Our target is the glycine cleavage system transcriptional repressor.

Target sequence: MNTSIVLTVVSDDHPGVVEALSEVIADNGGNWTESSMLSLAGKFAGILLVQLPEENVESFFAELKALDSRGMQIVAQLSDSPPVFDSAREYSFELVGQDRPGIVHEITEVLADFGINVQELETTVQSASMSGESLFMAHARIFIPPGTDRDSLQEKLEDLANELMVDIELEA

Starting binder: SPRIRERTVYLGDYTIEAVIDNDRGTAIFTTNDGVYEIELSGADDRGRYSLFNVFKQFLADLDRRAQ

Co-folded model of the target and the binder:
Amino acid sequence: MNTSIVLTVVSDDHPGVVEALSEVIADNGGNWTESSMLSLAGKFAGILLVQLPEENVESFFAELKALDSRGMQIVAQLSDSPPVFDSAREYSFELVGQDRPGIVHEITEVLADFGINVQELETTVQSASMSGESLFMAHARIFIPPGTDRDSLQEKLEDLANELMVDIELEA
Amino acid sequence: SPRIRERTVYLGDYTIEAVIDNDRGTAIFTTNDGVYEIELSGADDRGRYSLFNVFKQFLADLDRRAQ
Repeated sequence: MNTSIVLTVVSDDHPGVVEALSEVIADNGGNWTESSMLSLAGKFAGILLVQLPEENVESFFAELKALDSRGMQIVAQLSDSPPVFDSAREYSFELVGQDRPGIVHEITEVLADFGINVQELETTVQSASMSGESLFMAHARIFIPPGTDRDSLQEKLEDLANELMVDIELEA
Repeated sequence: SPRIRERTVYLGDYTIEAVIDNDRGTAIFTTNDGVYEIELSGADDRGRYSLFNVFKQFLADLDRRAQ
């Protein structure tokens, strides 16, 4: 009988991190299924889902903990239940504009006030050499709960866009 | 879902205007420095180009031109 385990990892970014993690998974009869992992600022980090025989869970956790001595910080949790998200309530949230301190907080505060779940978020800041200013770009996959007042959300996002001088796009 | 999307980004006095053609997979950027046409990649499963990726591709094109 298989169980699902969610892992997070943080390590210095060097060759063999994914290989070491995949080896422990394979040695315990696990299957690496879904994941999102990346290198950022000299660190490698991510989240992954592993399907594993229930009888191997104890040895799997022990072997994951042993990776700590190799500089791999891992948190492992049994998955309580499969995620159930209505894809009809999934939206793409896009924002582009002038970077400013606290911009992520200002954006996410509005989303949180409407009970919006952020499934994925990617941000970057790049110099716009022509302007002397930095461009902030954000892309998020979000879930808008059933019953959300869409007119109020739209109005609040328009207010936010005007206040921050950014361009916001919300797409189904 | 319009074929043509128009977006404007302000960076102080500098303006980047983007006209995105989802059907052609192109975007025209009009800035204080000139007009740039780029071919877009990375359409989603509905044939649309995310604003994030459109602007990233534009900035990458500018970097290439500066080389």

The structures and binding outcomes you'll hear about are all computed predictions, with no measured affinities behind them.

We began with L62D, and its predicted outcome for target engagement was no real change. In the binder's helix, Leu62 had rested against the target's Met130, while aspartate found no lasting partner. That contact seemed dispensable here. The starting design remained the parent, our best so far.

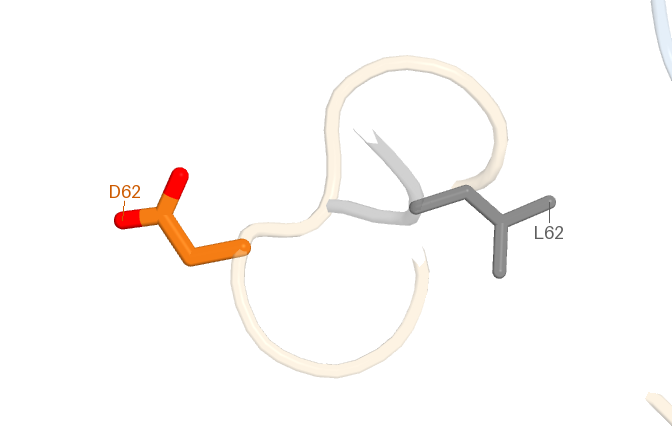
L62D, with the old binder overlaid on the new pose, old side chain gray and new orange; target residues, blue in these close-ups, are too distant to appear. These views use one predicted model apiece and draw its polar contacts as dashes; the discussion ignores those that don't recur across predictions.

The variant with R7K, R48L, F52M and L59W was predicted to bind far worse, with no reliable placement on the target. The binder's arginines had formed salt bridges to target carboxylates, and its Phe52 and Leu59 had both met the target's Met137. Any of these mutations could have been responsible.

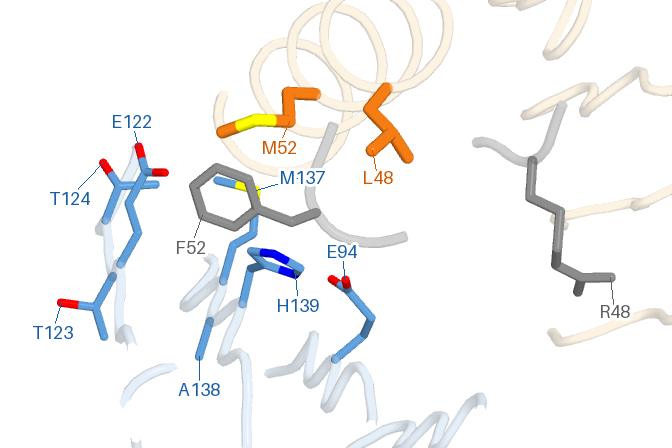
F52M and R48L overlaid on the earlier pose, with target residues including Glu122, Met137 and His139.

Next came Y14R with F52I. The predicted verdict: a badly impaired binder, again without a trustworthy pose. Two rings had gone, Tyr14 from the target's Met130 loop and Phe52 from the strands around its Thr124 and Met137. Their flat surfaces may have mattered, but we couldn't separate them.

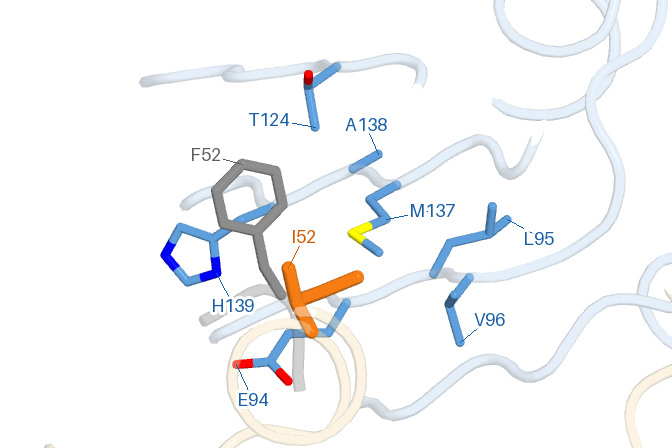
F52I near target residues including Val96, Thr124 and Met137.

If I had to sum up the prediction for Y10K in a word, it'd be neutral. Tyr10, on the binder's first strand, had lain against the target's Met165, which lysine only grazed. The ring apparently contributed little.

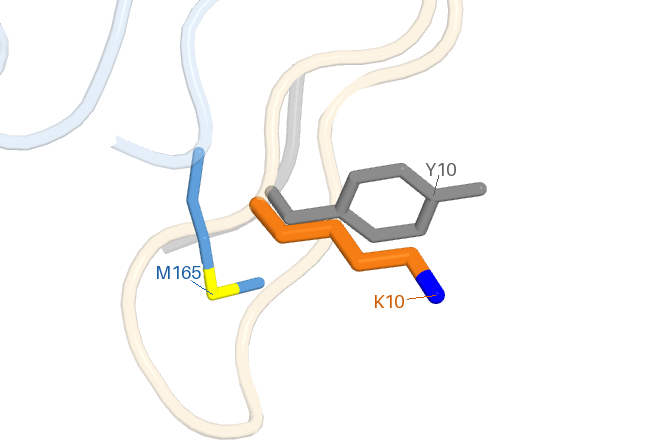
Y10K beside the target's Met165.

The computed effect of K56S was essentially nil. Lys56 in the helix had leaned on the target's Met137, and the short serine hardly reached it. New backbone hydrogen bonds to the target's Asp167 and Glu94 may have compensated. We kept the parent.

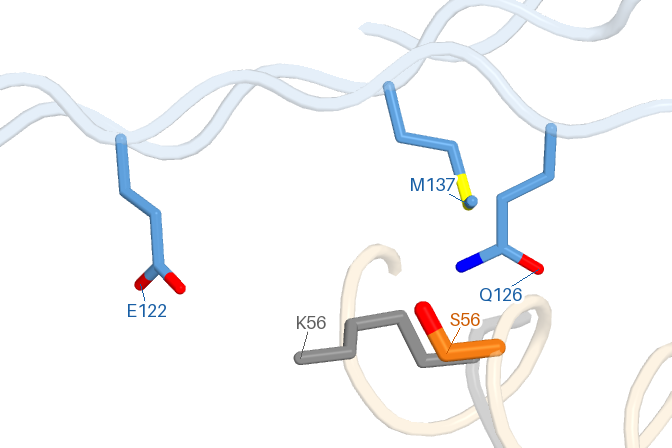
K56S with the target's Glu122, Gln126 and Met137.

The T8R and E17D variant was predicted to bind better and became the parent. Binder position 8 only brushed the target's Asp167 before and after, and position 17 had no stable contact. The binder's Arg7 gained a hydrogen bond to the backbone of target Ile168, so the benefit may have been indirect.

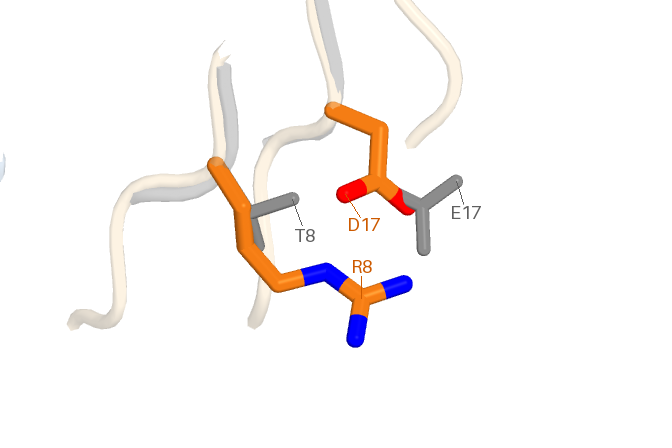
T8R and E17D, with no target residue near enough to draw.

For P2R, F52H, D61E and L62D together, the predicted verdict was an improved binder, and all four were carried forward. His52 kept much of the phenylalanine's packing, lost its backbone bond to the target's Glu94, and hydrogen-bonded to the target's Thr124. A polar ring plausibly suited that partly polar patch. Asp62 now hydrogen-bonded to the target backbone at Ser129 and Met130, while positions 2 and 61 made no lasting contact. Remember that L62D alone had been neutral; no single mutation could claim the credit.

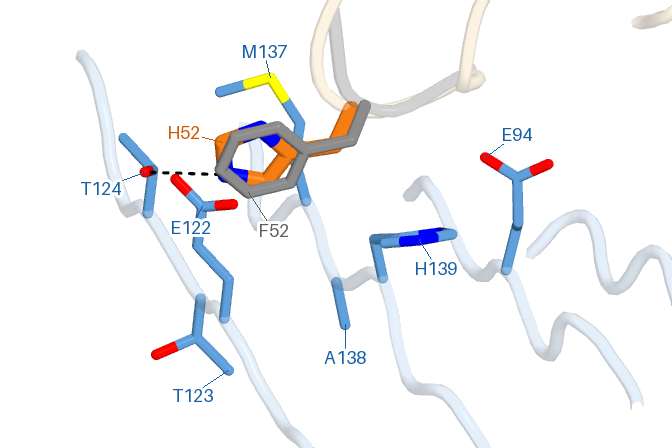
F52H among target residues including Glu122, Thr124, Met137 and His139.

In a word, the prediction for E6R was neutral. Neither side chain at this first-strand position engaged the target, which probably explains why reversing the charge mattered so little. The parent stayed.

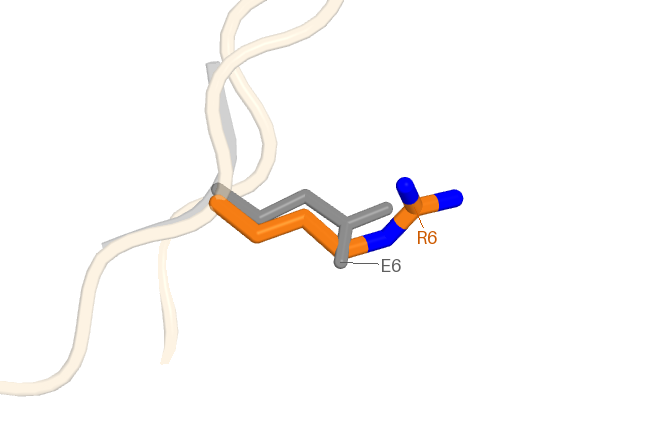
E6R, with no target residue within drawing range.

The predicted outcome of N53D was an improvement, giving us a new parent. Asn53 in the helix had no regular partner, and aspartate put a negative charge near the target's Glu122, ordinarily a liability. The binder's Lys56 did gain packing on the target's Thr124, but the contacts don't really explain this result.

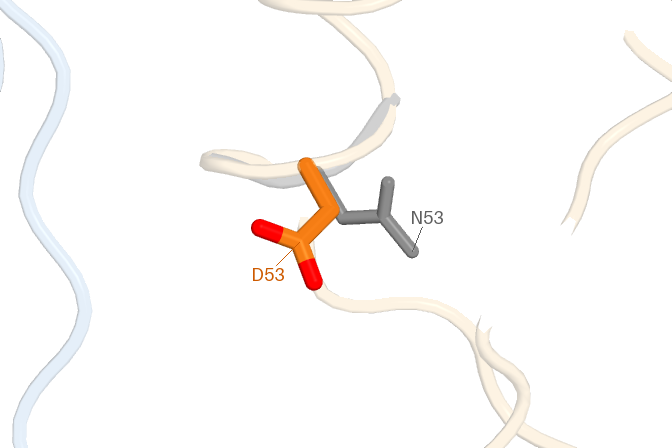
N53D, with no target residue close enough to show.

The K56E variant was predicted to bind much worse. Lysine had lain across the target's Thr124 and Met137; glutamate scarcely reached the surface, and the binder's His52 lost part of its packing. Since serine had been tolerated in an earlier parent, I'd suspect the added negative charge, close to the binder's Asp53 and the target's Glu122.

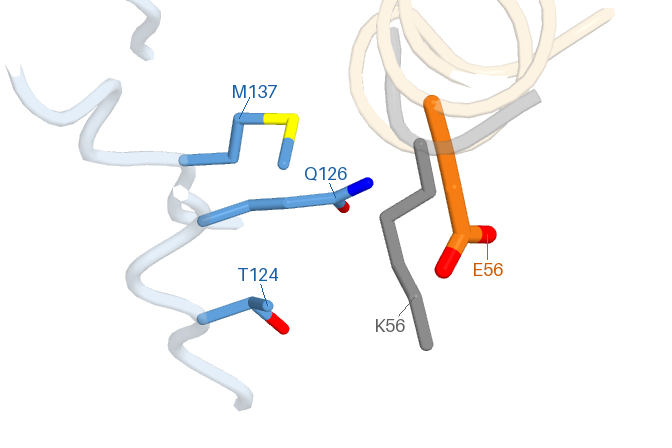
K56E with the target's Thr124, Gln126 and Met137.

Then F55I, where the computed verdict was a severely impaired binder. From the helix, Phe55 had spanned the target's Val96, Leu135 and Met137. Isoleucine missed Leu135, and neighboring contacts rearranged. This greasy patch seemed to need the ring's breadth as well as its hydrophobicity.

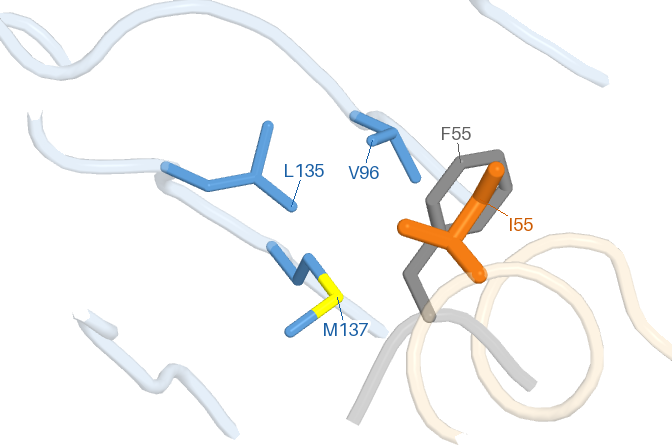
F55I against the target's Val96, Leu135 and Met137.

I'd sum up the prediction for T30I, H52Y, D62L and D63R as far worse. Tyr52 hydrogen-bonded to the target's Glu122 instead of Thr124, and Leu62 couldn't keep aspartate's bonds to the target's loop. Arg63 traded the target's Ser129 for Gln126, while position 30 stayed uninvolved. The binder's first strand also lost salt bridges, so the damage was hard to localize.

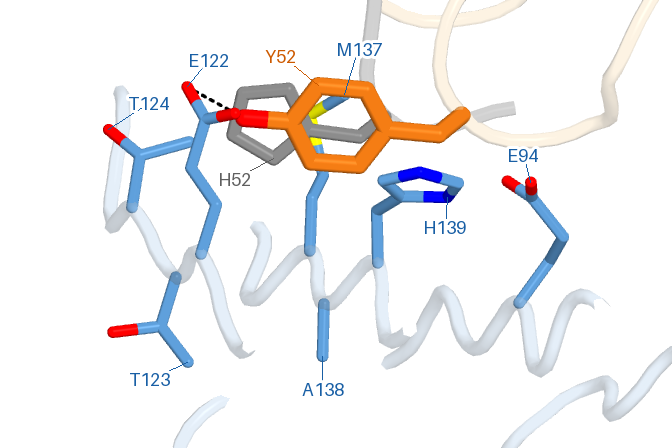
H52Y among target residues including Glu122, Thr124 and His139.

The modelled outcome of Y10H, Y14F, K56G and F58V was a large loss. His10 still met the target's Met165, but Phe14 lost tyrosine's hydrogen bond to the target's Met130 backbone, and Val58 no longer reached that methionine. Gly56 gave up lysine's packing and may have loosened the helix. Several causes were possible.

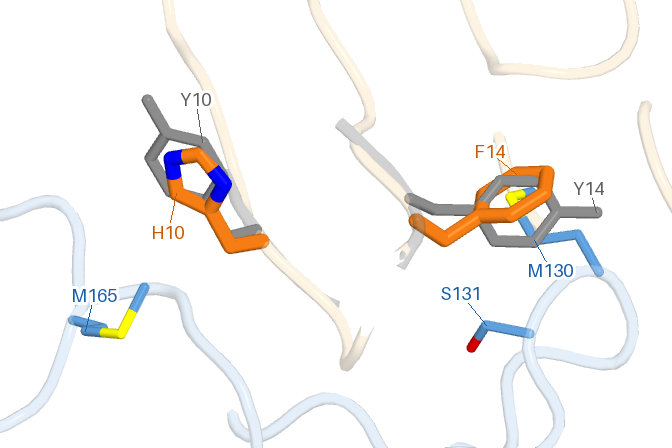
Y14F and Y10H with the target's Met130, Ser131 and Met165.

The D62F variant was predicted to bind worse. Phenylalanine still touched the target's Met130 but couldn't hydrogen-bond to the loop backbone, and the binder's Tyr14 lost its bond there too. In this parent, unlike the starting design, those polar links appeared to count.

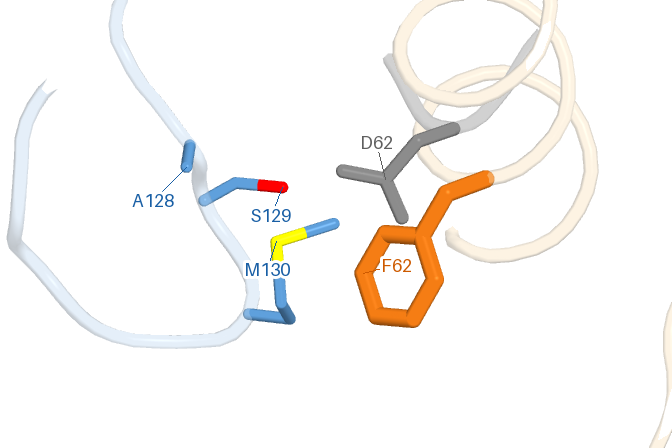
D62F beside the target's Ala128, Ser129 and Met130.

For R8T, N32P, H52Y and D62L, the predicted verdict was a greatly impaired binder. Thr8 skimmed the target's Asp167 as arginine had, and position 32 remained out of contact. Tyr52 again exchanged the hydrogen bond to target Thr124 for one to Glu122, and Leu62 left the target's loop. H52Y and D62L had now shared two large losses, though neither was isolated.

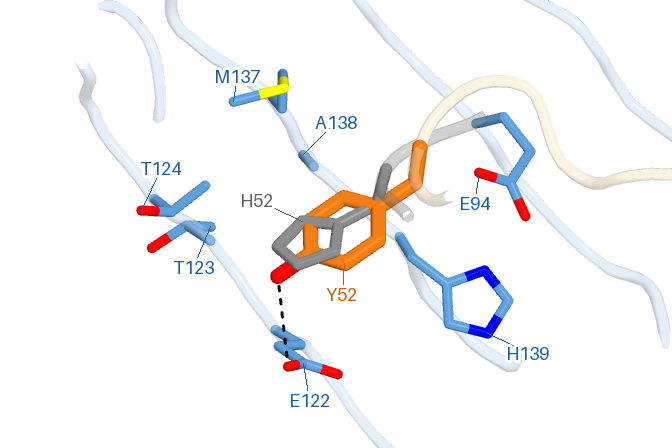
H52Y with target residues including Glu94, Glu122 and Thr124.

My word for the R5N prediction would be neutral. On the binder's first strand, Arg5 had formed salt bridges with the target's Glu94 and Glu169. Asparagine hydrogen-bonded to Glu169, which apparently sufficed. The parent was retained.

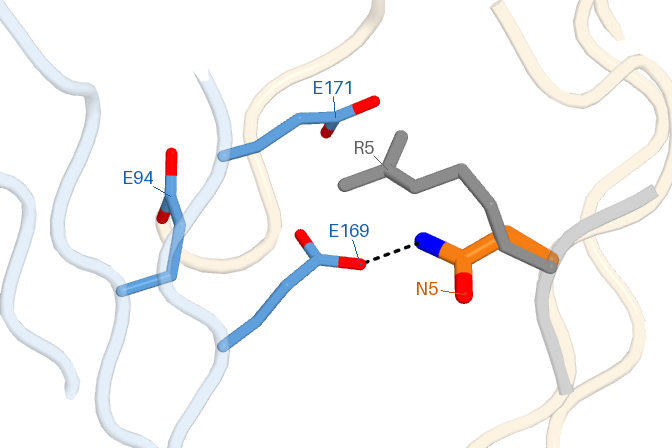
R5N with the target's Glu94, Glu169 and Glu171.

The predicted outcome of S1Q, R5M, L51V and K56E was a heavy loss. Gln1 picked up the target's Glu171, but Met5 lost arginine's salt bridges, Val51 shifted from the target's Glu169 to Val96, and Glu56 let go of the target's Thr124. K56E had been very damaging alone, so it may have accounted for much of this.

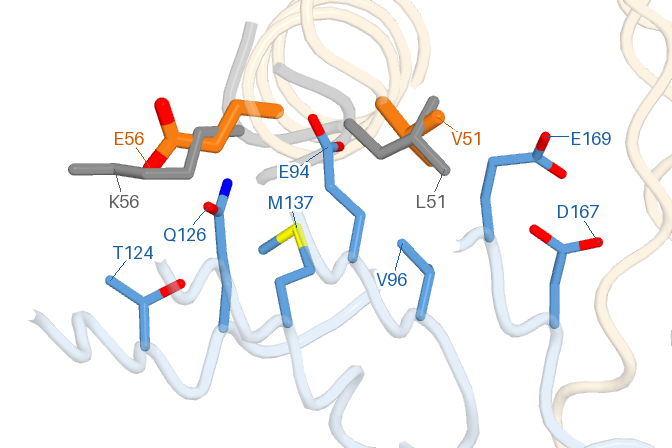
L51V and K56E with target residues including Glu94, Val96, Thr124 and Met137.

The best design was therefore the parent that emerged from the N53D trial, carrying P2R, T8R, E17D, F52H, N53D, D61E and L62D. It was predicted to bind far better than the start, with a confidently modelled interface.

Final binder: SRRIRERRVYLGDYTIDAVIDNDRGTAIFTTNDGVYEIELSGADDRGRYSLHDVFKQFLAEDDRRAQ

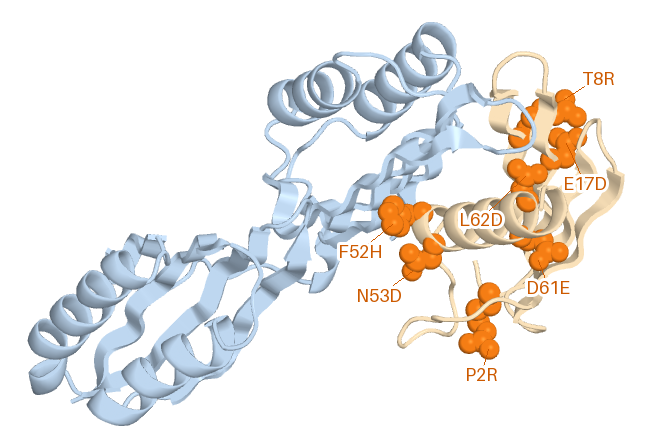
The final complex, with the target pale blue, the binder pale orange and the mutated side chains as orange spheres.

So what does this target want? The predictions favored a broad aromatic ring at binder position 55, covering the target's Val96, Leu135 and Met137, with the binder's Leu11 and Leu59 alongside. The best design also had histidine at 52 bonding to the target's Thr124, and Tyr14 and Asp62 holding the backbone of the target's Met130 loop. Its Arg7 paired with the target's acidic Asp167 and Glu169, although that arginine was never tested alone. Aspartate was favored at 53, for unclear reasons.

Binder positions 5, 6 and 10 each tolerated a substitution. The predictions argued against isoleucine at 55, glutamate in place of Lys56, and phenylalanine at 62 once its hydrogen bonds had formed. More tentatively, since these came only in combinations, they disfavored methionine, isoleucine or tyrosine at 52.